A minibinder against L-dopachrome isomerase

The target is an L-dopachrome isomerase from Desulfobacterales. The chain used here, which may be one domain of the protein, is: MPYLNIETNQKIKDETILSEVSAFMARLLNKPENYIMISITDQKTMMFAGKADPTALIQLKSIGLSTEQCKEIAPKMNTFFESLLSVSGDRIYIDMIDIDRQMFAWNGKTFG

Its site is a largely helical surface where nonpolar side chains lie among polar and charged ones. The starting binder has 64 residues: SAARRALERMRALLDAGLLDETEAAYHEFRREHGRNLTPANREWFDEIMFELFEQMAEEKERRQ

Predicted starting complex, target first:
């Protein structure tokens, strides 16, 4: 049950960005798109490395996310979001968190 | 249709390994067609998109 949150100081002009991110992540994680939630906050006041130049924080939260999987997907996410958000890849943080299924809920029930 | 022809071109560029050209075509396609895709064309576009960025990531790894 992946949740991807994106924060950037860039302006998002394309209304289709959410569907594209959702489709990319579904294939990347090998998960049905039905289980994926995407949120984007654009034009956020942000600074990285003392500069307000384009930057992004990407947070992926998923049940069963392993460190090996994180190593595999990080470069693919970095390359995709660099292109999609027009942010240099060295100004993107990707924070990946494995969720305890007993502490994550949908439709009134935990997954555990 | 114009969307299908653009997808055919994008697929050809990707098959030829022309990643920079494919990336440019991807962004142009998003702007011109992204809101009005049939389910079949959306699936095809999503496939091309994933393959493109997967290959771009692999290319960056080889150059480091």

On the target, Ala23, Phe24, Leu28 and Phe80 offer nonpolar surface, Thr79 and Ser83 offer hydroxyls, and the charges include Asp14, Glu15, Glu20, Arg27, Lys76 and Glu82. The binder meets them with its second and third helices and the connecting loop. All structures and effects described here are computed predictions, not measurements. Every edit is to the binder, and each mutant is compared with the reference, the best design up to that point.

Glu23His is predicted to bind more tightly than the starting design. In the second helix, histidine keeps the glutamate's hydrogen bond to target Ser83 and also rests against that residue. A ring that offers both a polar atom and a flat surface probably suits this small side chain, although the binder's Arg30, Met49 and Ala57 each give up some packing. This mutant becomes the reference.

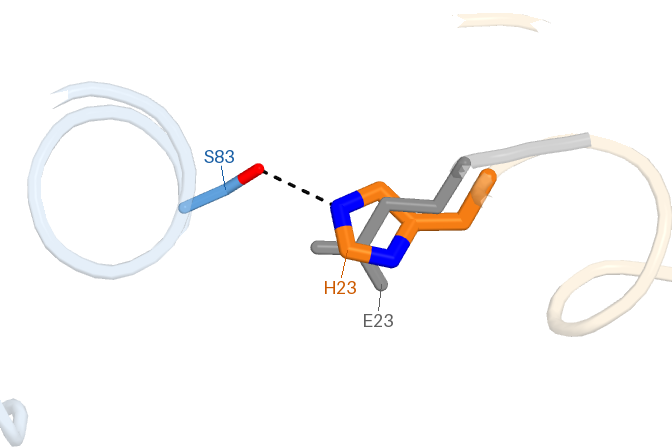
Glu23His beside target Ser83, with the old side chain gray, the new one orange and the target's residues blue. Each close-up shows one of several predicted models, with close polar atoms joined by dashes; only those that persist from model to model count as bonds in the text.

Arg30His + Arg35Asn weakens predicted binding. Arg30, in the second helix, forms salt bridges with target Asp14 and Glu20. Histidine still touches both and hydrogen-bonds to Thr16 and Glu20, but the bridges are gone. Loop position 35 only grazes the target with either residue, so lost charge pairing at 30 is the likelier cause.

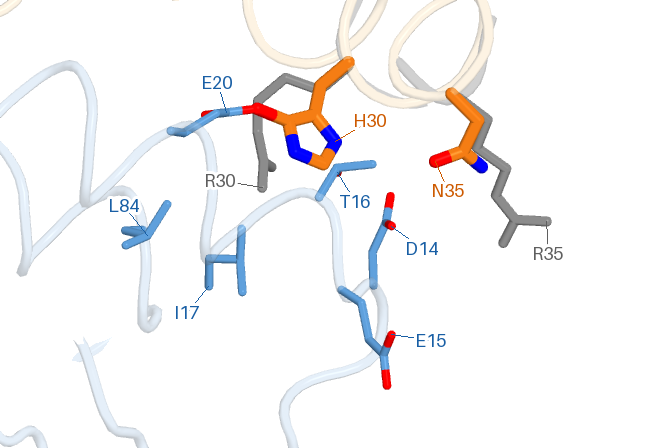
Arg30His + Arg35Asn with target Asp14, Glu15, Thr16 and Glu20.

Glu43Leu + Glu61Ser is predicted to bind far more weakly. Both positions lie in the third helix. Glu43 forms a salt bridge with target Arg27 and Glu61 leans on target Pro75, whereas neither replacement keeps a lasting contact. The loss cannot be assigned to either edit alone.

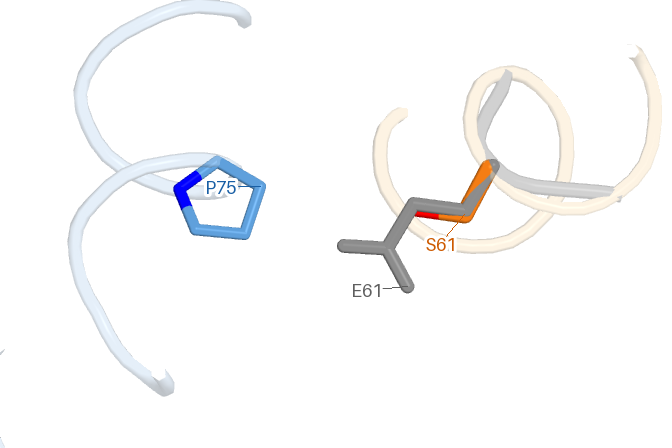
Glu61Ser near target Pro75.

Lys60Arg leaves predicted binding about the same. Either basic side chain reaches from the third helix to form a salt bridge with target Glu82, so the charge seems to matter more than the group carrying it. The reference keeps lysine.

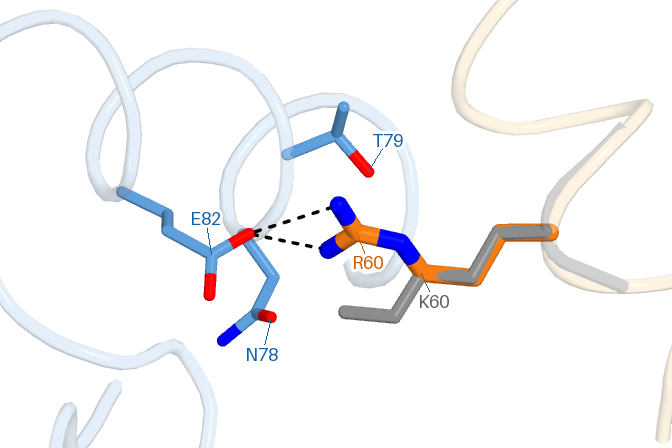
Lys60Arg with target Asn78, Thr79 and Glu82.

With Glu61Ile, predicted binding is also essentially unchanged. Isoleucine lies against target Pro75 as glutamate does, consistent with a contact that needs no charge. The edit is not kept.

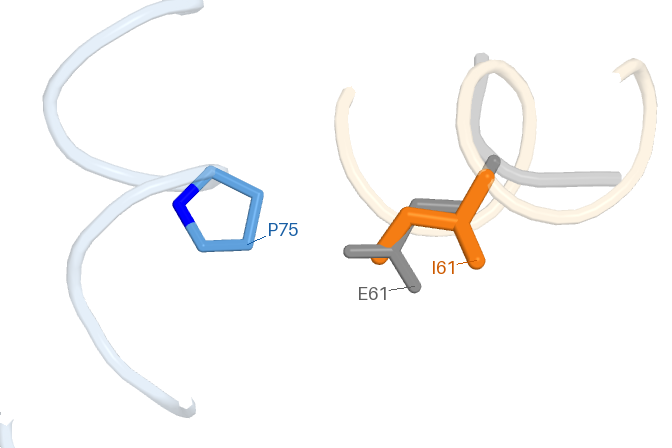
Glu61Ile beside target Pro75.

Ala57Lys is predicted to bind much more weakly, and the complex can no longer be modelled with confidence. Ala57, in the third helix, sits against target Lys76. A long, positive side chain would plausibly crowd this spot and repel that lysine.

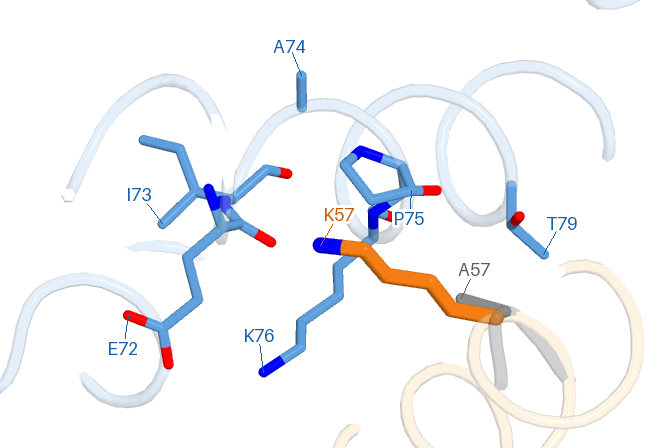
Ala57Lys laid onto the reference's pose, near target Pro75, Lys76 and Thr79.

Phe53Leu causes a large drop in predicted binding, with no reliable placement of the binder. From the middle of the third helix, Phe53 lies across target Thr79, Phe80 and Ser83. Leucine is also hydrophobic, but presumably cannot cover that surface as a broad, flat ring does.

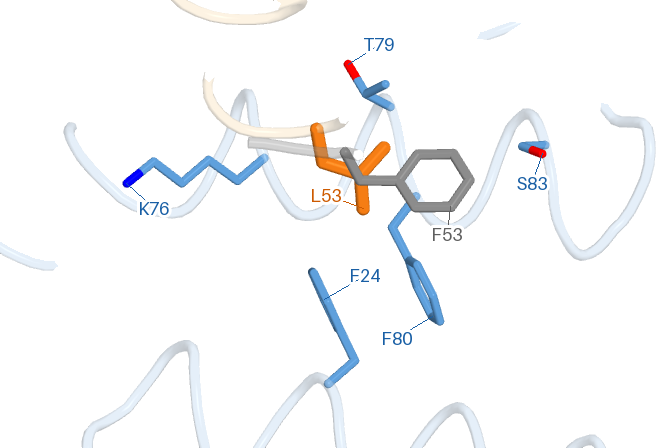
Phe53Leu with target Phe24, Thr79, Phe80 and Ser83.

Tyr26Trp + Asp46Gln is predicted to bind more tightly. In the second helix, position 26 trades a hydrogen bond to target Glu20 for packing against target Leu84. In the third, position 46 stays against target Ala23 but sheds its charge, while binder Met49 loses touch with target Phe24. The larger ring may bury more nonpolar surface, and glutamine may sit more easily near the acidic Glu20, but the effects are not separated. Both edits enter the reference.

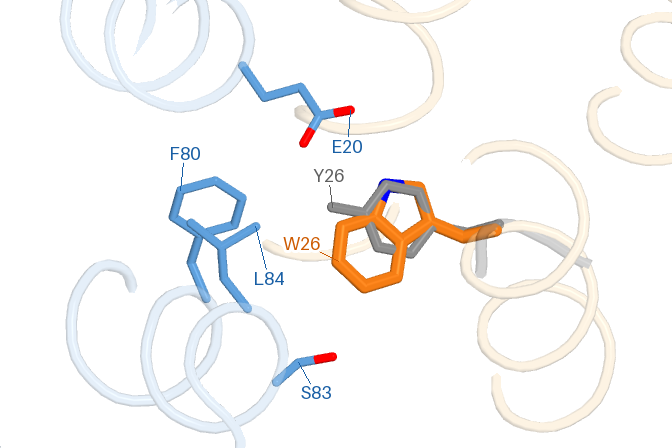
Tyr26Trp with target Glu20, Phe80, Ser83 and Leu84.

For Arg30Lys + Phe53Leu, predicted binding is far weaker and the binder's position is uncertain. The edits replace the arginine that bridges target Asp14 and Glu20 and the ring that covers Phe80. Since Phe53Leu alone had a similar effect, little can be inferred about lysine at 30.

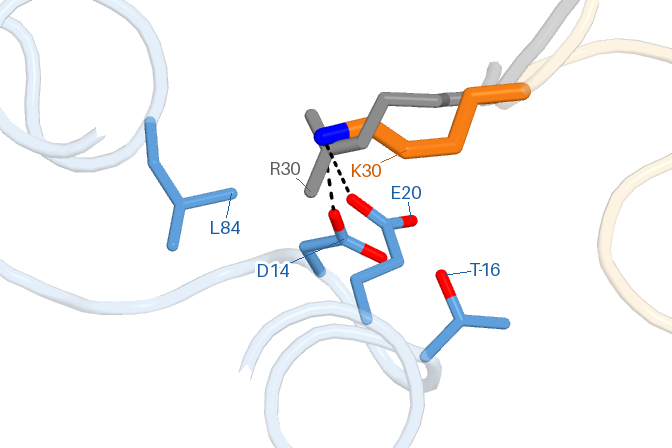
Arg30Lys with target Asp14, Thr16, Glu20 and Leu84.

Met49Ala + Lys60Arg makes no appreciable difference to predicted binding. Alanine gives up the methionine's packing with target Glu20 and Phe80, and Arg60 keeps the bridge to Glu82. Binder His27 loses its hydrogen bond to target Ser83, but binder Arg42 gains hydrogen bonds to target Ser19 and a salt bridge to target Glu33, which may compensate. Neither edit is kept.

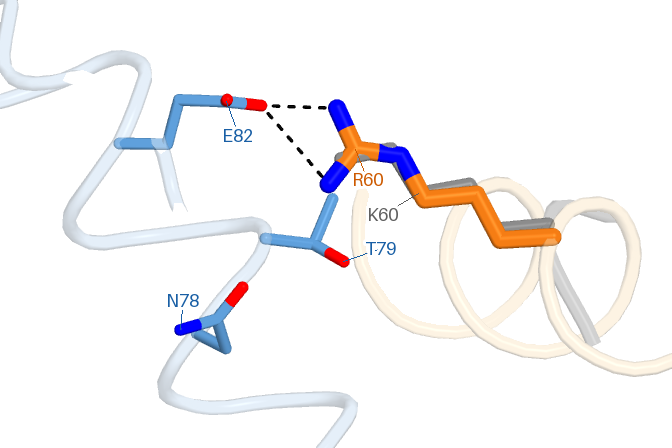
Lys60Arg with target Asn78, Thr79 and Glu82.

Glu43Arg + Gln46Asn is predicted to bind about as tightly as the reference, which stays in place. Asparagine still meets target Ala23, while Arg43 has no stable partner. The salt bridge to target Arg27 therefore appears dispensable, at least in this combination.

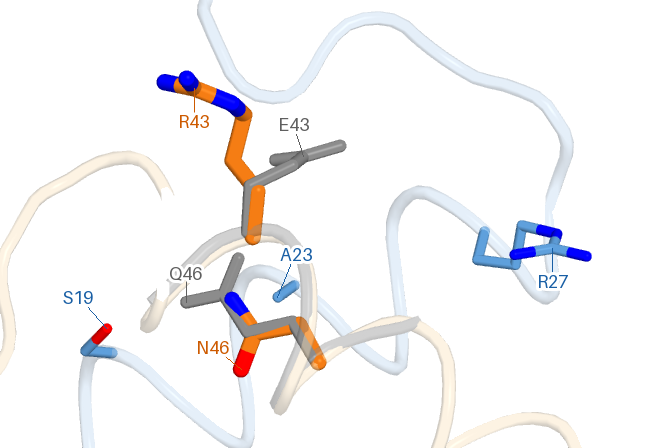
Glu43Arg + Gln46Asn with target Ser19, Ala23 and Arg27.

Glu43Phe + Phe53Tyr is predicted to bind more weakly. Phe43 only brushes target Arg27, with no salt bridge. Tyr53 keeps the ring's contacts and adds a hydrogen bond to target Ser83, while binder Met49 and Ala57 regain packing with target Phe24 and Thr79. These added contacts do not explain a loss.

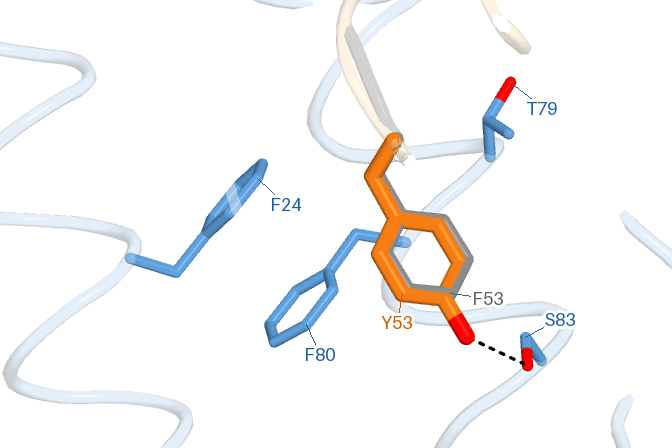
Phe53Tyr with target Phe24, Thr79, Phe80 and Ser83.

Predicted binding also falls with Glu47Arg + Phe53Tyr. Position 47, in the third helix, scarcely reaches target Arg27 before or after, and Tyr53 again hydrogen-bonds to Ser83. Tyrosine is common to both weakened mutants, which suggests, without proving it, that its hydroxyl costs more in fit or lost hydration than the bond repays.

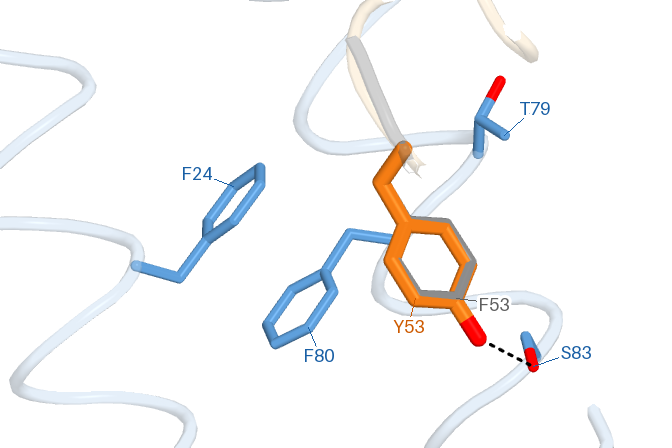
Phe53Tyr, from the Glu47Arg + Phe53Tyr mutant, with target Phe24, Thr79, Phe80 and Ser83.

His27Lys + Gln46Tyr tightens predicted binding. Lys27, in the second helix, makes only glancing contact with target Ser83, where histidine had a hydrogen bond. Tyr46 spreads from target Ala23 onto Ser19 and Glu20, while binder Phe45 loses contact with Glu20. A ring lying along the target helix may help, though neither edit is tested alone. The pair is carried forward as the new reference.

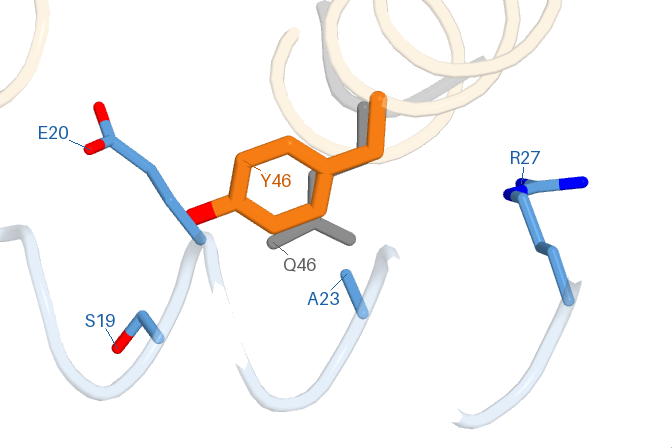
Gln46Tyr with target Ser19, Glu20, Ala23 and Arg27.

Glu47Gln + Phe53Gln is predicted to bind far more weakly and yields no trustworthy model of the complex. Glu47 is only marginally in contact with target Arg27, so the likelier cause is a flexible, polar amide replacing the ring over target Phe80.

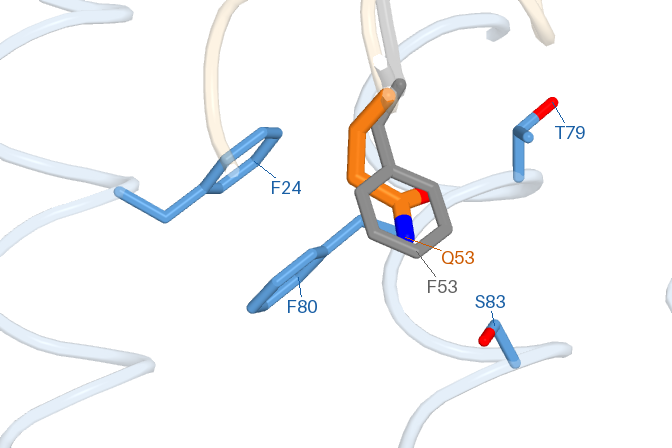
Phe53Gln with target Phe24, Thr79, Phe80 and Ser83.

With Phe53Met + Met56Tyr, predicted binding falls sharply. Met53 touches target Phe24 and Phe80 but leaves Thr79 and Ser83, while Tyr56, a turn further along, meets Thr79 as methionine does. Binder His23 and Trp26 gain packing with Ser83, and binder Arg35 loses its packing with target Glu15. The result fits a need for the ring at 53, though Tyr56 may contribute.

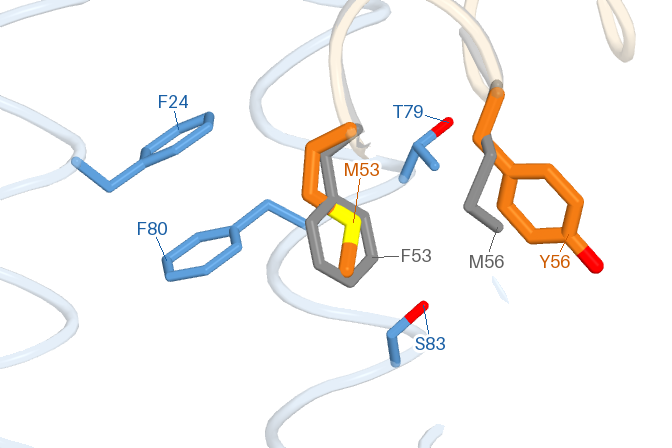
Phe53Met + Met56Tyr with target Phe24, Thr79, Phe80 and Ser83.

Glu61Ala has little effect on predicted binding and is not kept. Alanine falls short of target Pro75, so that contact appears optional. With the Arg27 bridge also apparently dispensable, neither lost contact alone explains the large drop with Glu43Leu + Glu61Ser.

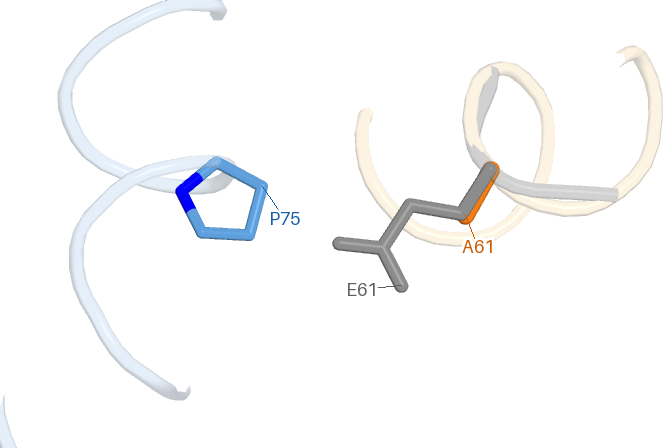
Glu61Ala near target Pro75.

Tyr46His is predicted to bind about as tightly as the reference, which keeps tyrosine. Histidine contacts only target Ala23, while binder Phe45 returns to target Glu20. Tyrosine's wider reach thus seems unnecessary, perhaps because its neighbour can fill in.

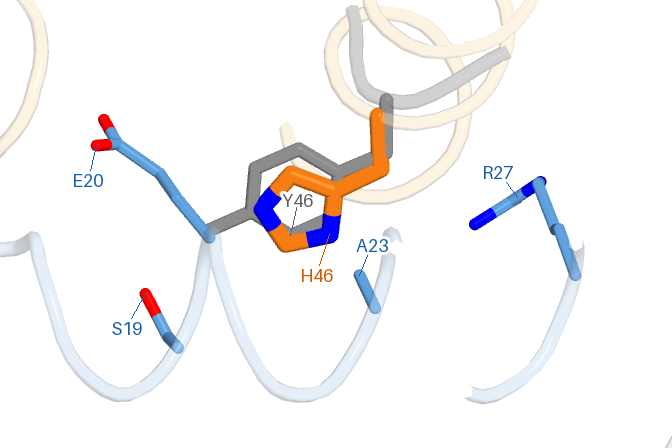
Tyr46His with target Ser19, Glu20, Ala23 and Arg27.

The best design carries Glu23His + Tyr26Trp + His27Lys + Asp46Tyr. It has a confidently modelled interface and is predicted to bind far more tightly than the starting design. Its sequence is: SAARRALERMRALLDAGLLDETHAAWKEFRREHGRNLTPANREWFYEIMFELFEQMAEEKERRQ

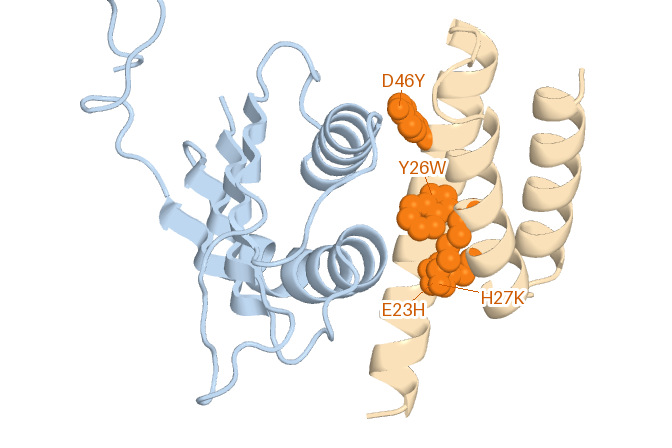
The final complex, with the target pale blue, the binder pale orange and the side chains that differ from the start as orange spheres.

For this target, the predictions favor phenylalanine at binder position 53, over target Thr79, Phe80 and Ser83. Every mutant with leucine, methionine, glutamine or tyrosine there fares worse, although only leucine is tried alone. They also favor keeping alanine at 57, where lysine is poorly tolerated beside target Lys76, and probably arginine at 30, facing target Asp14 and Glu20. Binder Phe50 covers target Phe24, Arg27 and Leu28, and binder Glu54 pairs with target Lys76, but neither is varied.

Around this core, the predictions favor rings: histidine at 23 against target Ser83 and, on the evidence of paired edits, tryptophan at 26 against target Leu84 and tyrosine or histidine at 46 over target Ala23. Either lysine or arginine serves at 60, opposite target Glu82. Positions 43, 49 and 61 tolerate some changes, although leucine at 43 with serine at 61 is best avoided. Above all, the predictions argue against losing the ring at 53 or putting a long, positive side chain at 57.